Engineer: The target is a Cro/C1-type helix-turn-helix domain-containing protein. Its site mixes oily helical surfaces with charged side chains, so a binder has to cover the former without stranding the latter away from water. Our starting point is a 71-residue helical minibinder.

Target sequence: MFAQNIKKLRKQYGYTQTQMAEKLGVAKTTYASYEQDRRTPDTNIQNKIADLFETSLDALHGREKLNEVEVESLFFNHIEGLNELPKEEQDRIIQNLLEQGAFLVERSKRNNI

Starting binder: SEFDAAGRAFRAALEVIRNGTEAEREAFLRQLEEKVAELKRNGASRMLIRVYEFILMIYRKLLEEKRAEQQ

Structure prediction before any mutation:
Amino acid sequence: MFAQNIKKLRKQYGYTQTQMAEKLGVAKTTYASYEQDRRTPDTNIQNKIADLFETSLDALHGREKLNEVEVESLFFNHIEGLNELPKEEQDRIIQNLLEQGAFLVERSKRNNI
Amino acid sequence: SEFDAAGRAFRAALEVIRNGTEAEREAFLRQLEEKVAELKRNGASRMLIRVYEFILMIYRKLLEEKRAEQQ
Repeated sequence: MFAQNIKKLRKQYGYTQTQMAEKLGVAKTTYASYEQDRRTPDTNIQNKIADLFETSLDALHGREKLNEVEVESLFFNHIEGLNELPKEEQDRIIQNLLEQGAFLVERSKRNNI
Repeated sequence: SEFDAAGRAFRAALEVIRNGTEAEREAFLRQLEEKVAELKRNGASRMLIRVYEFILMIYRKLLEEKRAEQQ
């Protein structure tokens, strides 16, 4: 995932592997190994890559995808027993559900920046 | 109740993402969009409309992610 994402971003920005290596302070062969998934850069290099492409480490690693178990639990925890509550309470619970869902979706959109 | 039906719709949405074909996923998207539009046209409660809008929002994101996995 990381190797694929940095290769995609490099091509989108129009950089060669040599240019990336220069920007990161590494040998070209070292940079090429990152894109081939033969070597993982250390945290400092990963942060430089994230900053260069104006993205996050989570997006580079594809960790910001929606978790189906999390969203299913979120939904059913809010919906369970909802019919039995006063309407004012129902409205507050549903508004909270929408806000939390929107937060999870917005957080996940950065996976392809 | 109306919320029970929405719960069944959400379970169906997750099932279609997990096990459906691309055609089934696209058809389900259109069904959710029409359901929200229908509820709005018929003056359904704001609470119910918002529950289906949640389902649609989550479904769209899961569908986008599923399509990206297959490229």

Analyst: All structures and binding effects here are computed by a predictive model, not measured. The best design so far, initially this one, serves as the reference.

Engineer: What does R11W+F54W do?

Analyst: It is expected to be a far weaker binder. In the reference, binder Arg11 on helix 1 rests against target Phe76, while Phe54 on helix 3 nestles among the target's Leu74, Phe75, Leu97, Leu98 and Gly101. Tryptophan may be too bulky there, but the variant cannot be placed reliably, so its contacts are unknown.

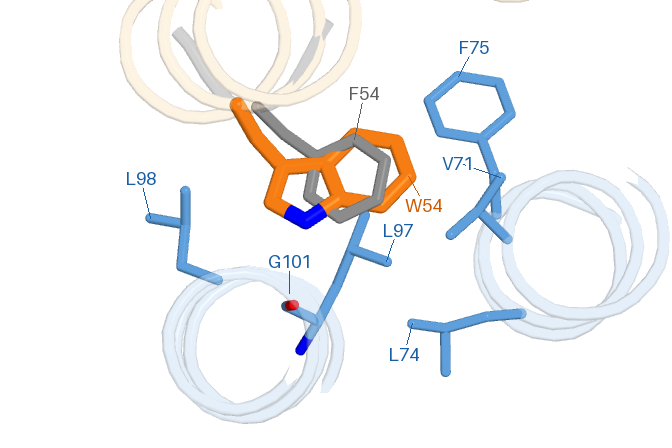
F54W, overlaid on the reference pose near target Phe75 and Leu97, with the old side chain gray, the new orange and target residues blue. Each close-up shows one of several predicted models, with close polar atoms joined by dashes; the description keeps to bonds found in a majority of the models.

Engineer: And R50N+E65L?

Analyst: A much weaker binder is expected, with no dependable docking. Binder Arg50 hydrogen-bonds to target Gln95 and lies against Leu98, which asparagine may be too short to reach. Leucine cannot reproduce Glu65's hydrogen bond to the backbone of target Leu66.

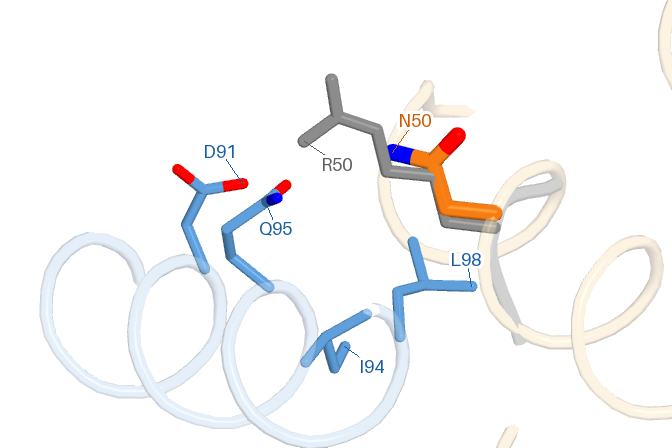
R50N, overlaid on the reference pose near target Gln95 and Leu98.

Engineer: How about F10L+R11Q+I17M+E65D?

Analyst: The expectation is a far weaker binder, its placement uncertain. Binder Phe10 covers target Val71, Glu72, Phe75 and Phe76, and leucine probably covers less. Positions 11 and 65 also lose reach, while Ile17 only grazes target Glu68.

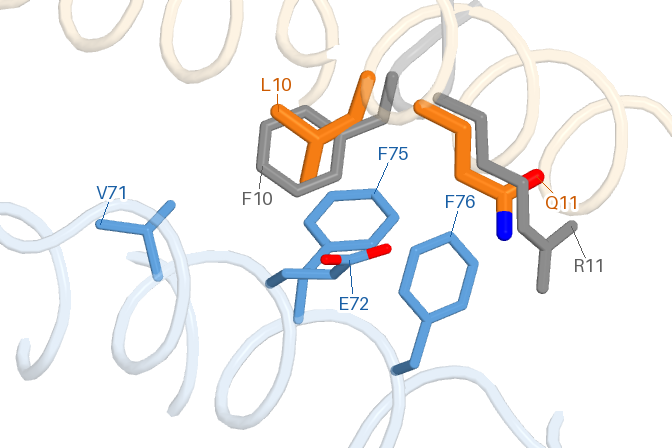
F10L+R11Q beside target Val71, Glu72, Phe75 and Phe76.

Engineer: What follows from R11L+I58Q?

Analyst: This pair is expected to make a much weaker binder, without a settled orientation. Binder Ile58 meets target Leu66 and Val71, nonpolar neighbours that probably suit an amide poorly. Arg11's contact with target Phe76 may suffer too.

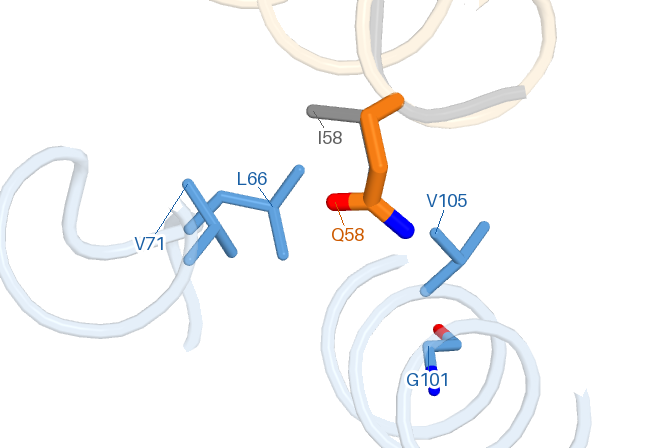
I58Q, overlaid on the reference pose near target Leu66 and Val71.

Engineer: What about F3L+G7K+L14M+M47W?

Analyst: It is expected to be a stronger binder and becomes the reference. Binder Gly7 hardly reached the target, whereas Lys7 lies along target Phe76 and Ile79 and forms a salt bridge with Glu80. Lysine's hydrocarbon stem and charged tip plausibly suit that mixed surface. Met14 touches target Glu68 as well as Glu72.

Binder position 3 trades target Leu82 and Ile94 for Ile79 and Gly81, keeping Asn83, while Trp47 settles against target Leu82, Asn83 and Gln90. Binder Ser1 and Lys61 lose hydrogen bonds, yet the set wins overall. No single mutation can claim the credit.

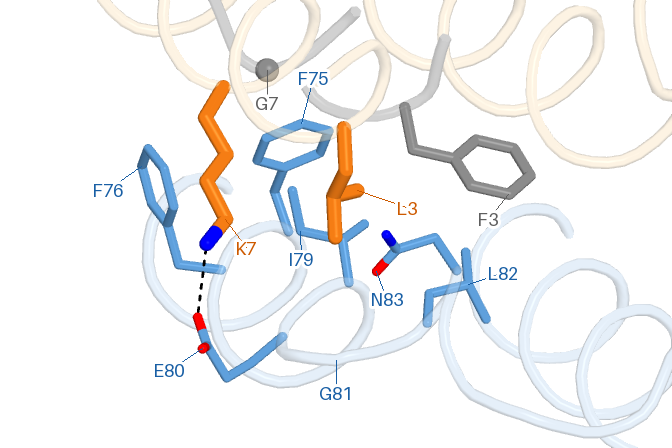
F3L+G7K beside target Phe76, Ile79, Glu80 and Asn83.

Engineer: From there, A6L+K7R+L62Y+E65L?

Analyst: Expect a far weaker binder, with no reliable pose. Arginine keeps position 7 positive, but binder Glu65 again loses its hydrogen-bonding group. Larger side chains may also crowd the places where Ala6 skims target Phe75 and Leu62 meets target Leu66 and Glu68.

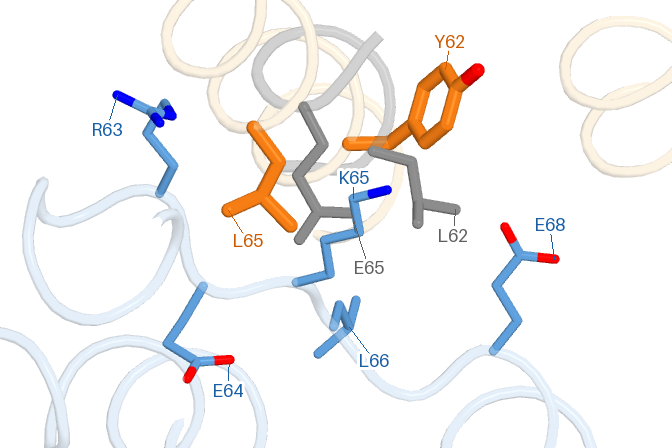
E65L+L62Y, overlaid on the reference pose near target Lys65, Leu66 and Glu68.

Engineer: How does L3D+A6G+R18K+R50I fare?

Analyst: It is predicted to be a much weaker binder, and its docking is unresolved. Aspartate brings charge to binder Leu3's spot beside target Ile79, and glycine may loosen helix 1. Lysine might not reproduce Arg18's salt bridges to target Glu68 and Glu72.

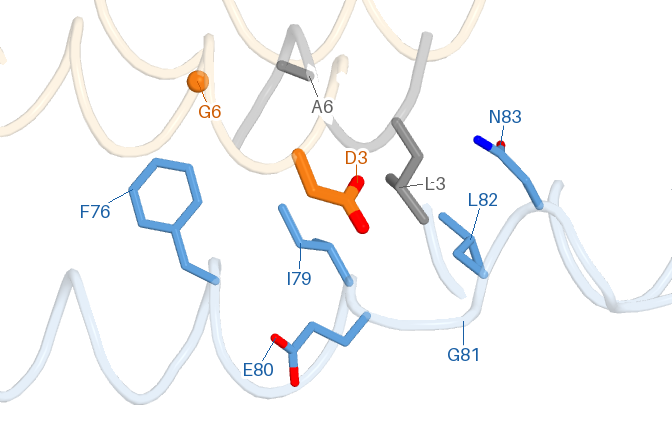
L3D+A6G beside target Ile79, Gly81 and Asn83.

Engineer: And M14R+F54P+I58M+E69Y?

Analyst: A far weaker binder is predicted, with no trustworthy placement. Proline is the obvious suspect, since it removes Phe54's ring and probably kinks the binder's helix 3. Tyrosine also forfeits Glu69's salt bridge with target Lys65.

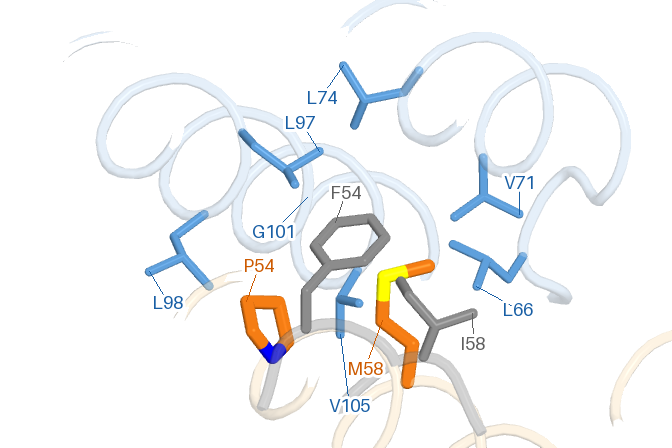
F54P+I58M, overlaid on the reference pose near target Val71, Leu74 and Leu97.

Engineer: What happens with A6D+R11I+R18F+E69S?

Analyst: These are expected to give a much weaker binder, its position unclear. Salt bridges plausibly matter, because binder residue 18 can no longer pair with target Glu68 and Glu72, nor residue 69 with target Lys65. Aspartate also puts charge near target Phe75.

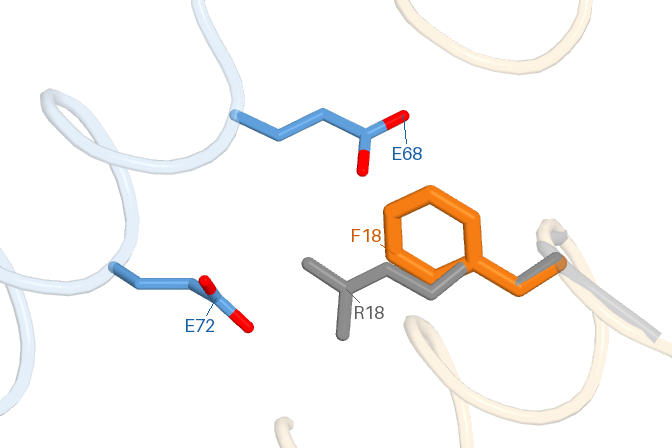
R18F, overlaid on the reference pose near target Glu68 and Glu72.

Engineer: What about V51A+K61A?

Analyst: A stronger binder is expected, so both mutations join the reference. Binder Val51 leaned on target Phe75, which Ala51 only brushes. Ala61 keeps Lys61's contact with target Val105 but gives up Leu66.

Elsewhere, binder Glu64 gains a salt bridge with target Lys109 and Phe10 regains target Val71, while Ile58 and Glu65 lie less closely against target Leu66. Smaller side chains may let the helices settle differently, though the contacts alone do not clearly explain the gain.

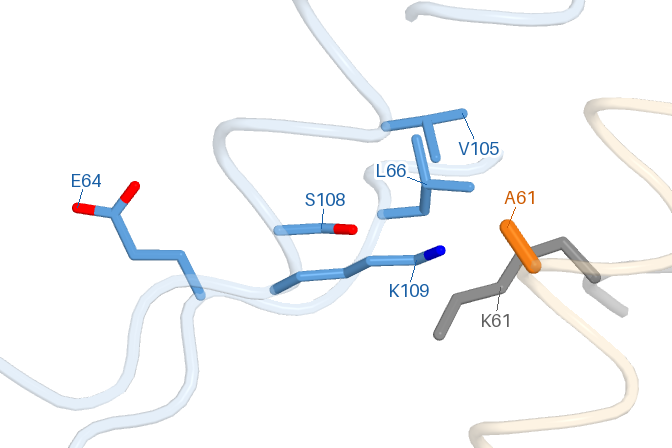
K61A beside target Leu66, Val105, Ser108 and Lys109.

Engineer: On that background, I58A+E65D?

Analyst: It is expected to be a far weaker binder, lacking a credible pose. Alanine may leave a gap where binder Ile58 meets target Val71. Aspartate keeps Glu65's charge but may fall short of the target's Leu66 backbone.

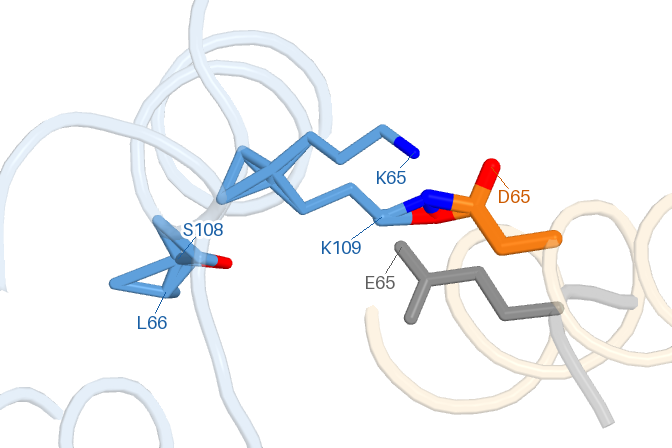
E65D beside target Lys65 and Leu66.

Engineer: And L62D+E65Q?

Analyst: The prediction is a much weaker binder that cannot be placed with confidence. Aspartate replaces binder Leu62's oily contact with target Leu66 and sits near target Glu68, possibly repelling it. Glutamine retains Glu65's length and can still hydrogen-bond, so it looks the milder change.

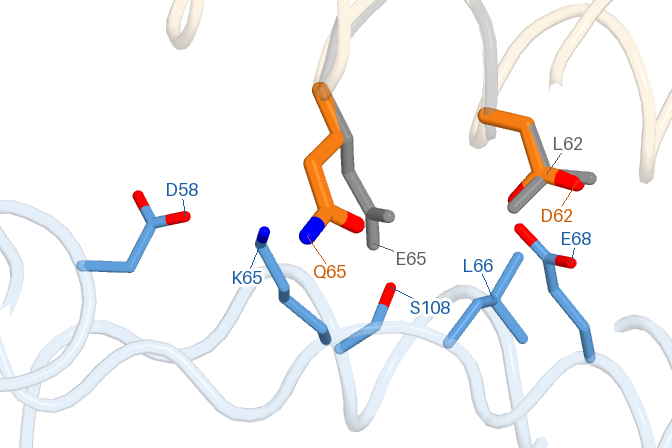
E65Q+L62D, overlaid on the reference pose near target Lys65, Leu66 and Glu68.

Engineer: What does L3F+M14L+R18Y+A51V give?

Analyst: A far weaker binder is expected, with uncertain docking. Three mutations restore starting residues, perhaps undoing earlier gains. The other, R18Y, removes the binder charge that faces target Glu68 and Glu72.

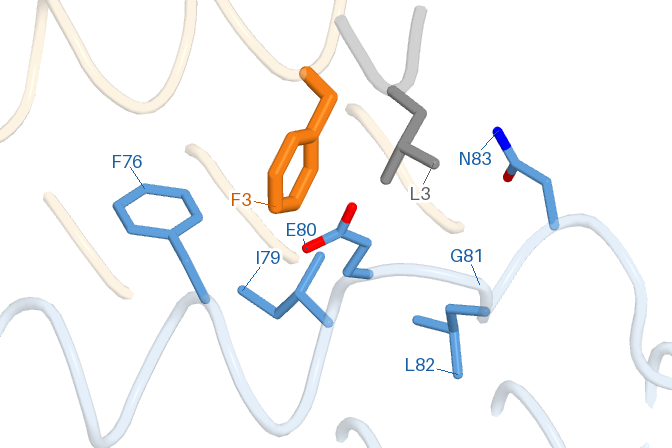
L3F beside target Ile79, Leu82 and Asn83.

Engineer: How about L3T+A12S+K35L+E65Q?

Analyst: It is expected to be about as strong a binder as the reference, which stays. Binder Thr3 keeps target Ile79 but loses Asn83, and positions 12 and 35 make no lasting target contact before or after. Binder Met14 and Arg18 let go of target Glu72, while Ala6 and Ala51 move closer to target Phe75.

Binder Gln65 preserves the hydrogen bond to the target's Leu66 backbone. That suggests length and polarity matter more than charge there, and points to L62D as the likelier problem in the previous design.

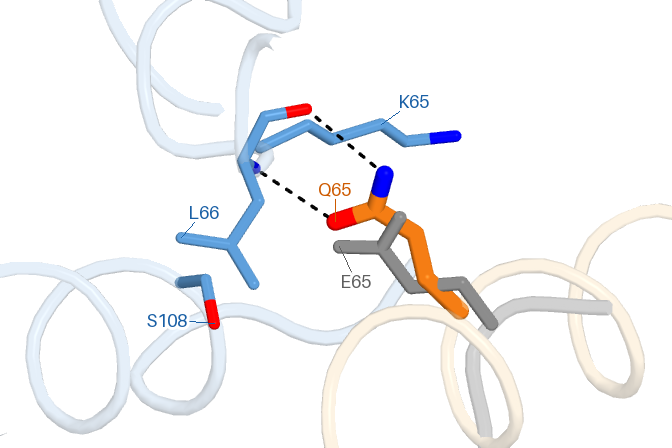
E65Q beside target Lys65, Leu66 and Ser108.

Engineer: What comes of R46H+R50I+F54A+E69R?

Analyst: The design is expected to be a much weaker binder, with no clear pose. Alanine probably leaves binder Phe54's hydrophobic pocket empty, and Arg69 would face the like charge of target Lys65. Arg50's contacts with target Ile94 and Leu98 are also at risk, whereas Arg46 has only a glancing contact to lose.

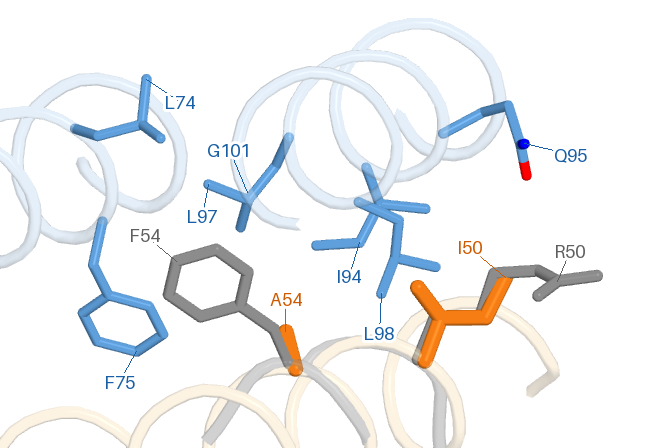
F54A+R50I, overlaid on the reference pose near target Phe75, Ile94 and Leu98.

Engineer: And L3I+R11E+R18T+F54Y?

Analyst: Together they predict a far weaker binder, its orientation undetermined. Tyrosine may force a hydroxyl among target Leu74, Leu97 and Leu98. The binder's helix 1 also loses two arginines and gains a negative charge, probably a poor match for the acidic target helix opposite.

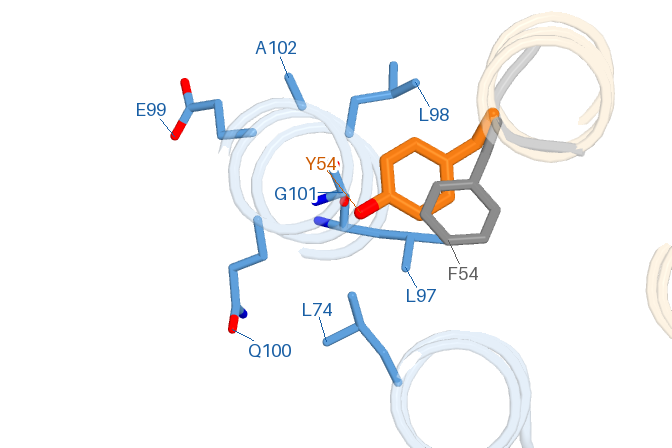
F54Y, overlaid on the reference pose near target Leu74, Leu97 and Leu98.

Engineer: What about F10L+R18Q+A51E+M57F?

Analyst: It should be a much weaker binder, by a prediction that finds no firm pose. The binder loses Phe10's ring and Arg18's charge, and glutamate lands beside target Phe75, Ile79 and Ile94. Phenylalanine may also crowd target Gly101 and Ala102, where flexible Met57 lies.

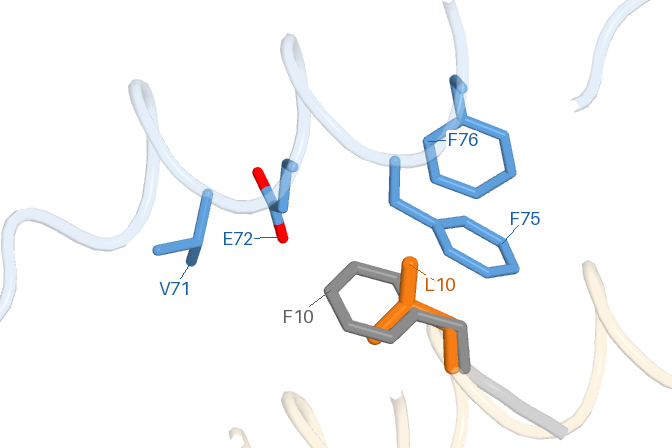
F10L, overlaid on the reference pose near target Val71, Phe75 and Phe76.

Engineer: And R18Y+R50E+A61Y+E65D?

Analyst: A far weaker binder is expected, without a dependable placement. Binder Arg18's salt bridges go and position 65 shortens. Glutamate may sit poorly against target Ile94 and Leu98, and tyrosine may be too large beside target Val105.

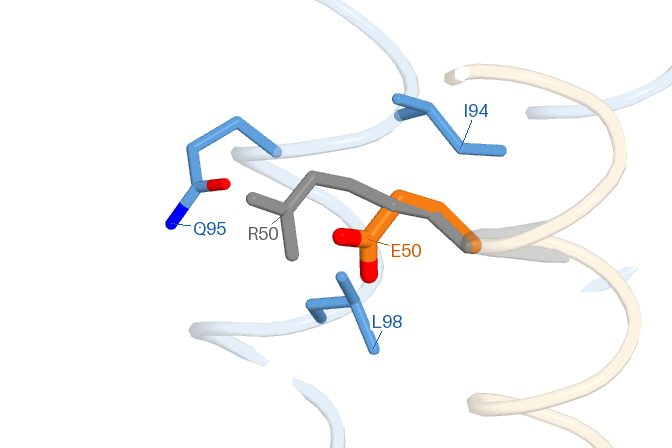
R50E, overlaid on the reference pose near target Ile94, Gln95 and Leu98.

Engineer: Which design is best overall?

Analyst: The one carrying F3L+G7K+L14M+M47W+V51A+K61A. It is expected to be a far stronger binder than the start, and its interface is modelled with confidence.

Final binder: SELDAAKRAFRAAMEVIRNGTEAEREAFLRQLEEKVAELKRNGASRWLIRAYEFILMIYRALLEEKRAEQQ

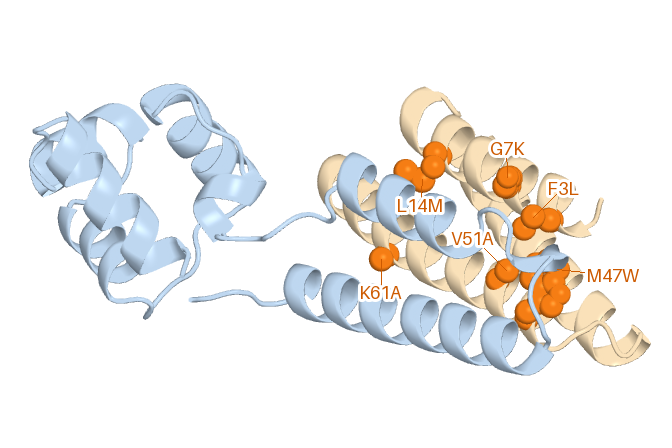
The whole final complex, with the target pale blue, the binder pale orange and side chains that differ from the start as orange spheres.

Engineer: So what does this target want?

Analyst: The predictions favor a hydrophobic centre, with binder Phe10 and Phe54 both against target Phe75, supported by Trp47, Ile55, Met57, Ile58 and Leu62. Alanine suits positions 51 and 61, at least as a pair.

Around that centre they favor complementary charges: binder Lys7 for target Glu80, Arg18 for target Glu68 and Glu72, Glu64 for target Lys109, and Glu69 for target Lys65. Binder Arg11 and Arg50 lay long side chains over nonpolar target residues, and position 65 appears to need glutamate or glutamine to reach the target's Leu66 backbone.

They disfavor replacing either central phenylalanine or Arg11, Arg18 or Arg50, shortening residue 65, and putting acids against oily patches. Since mutations always come in groups, each of these preferences remains an inference.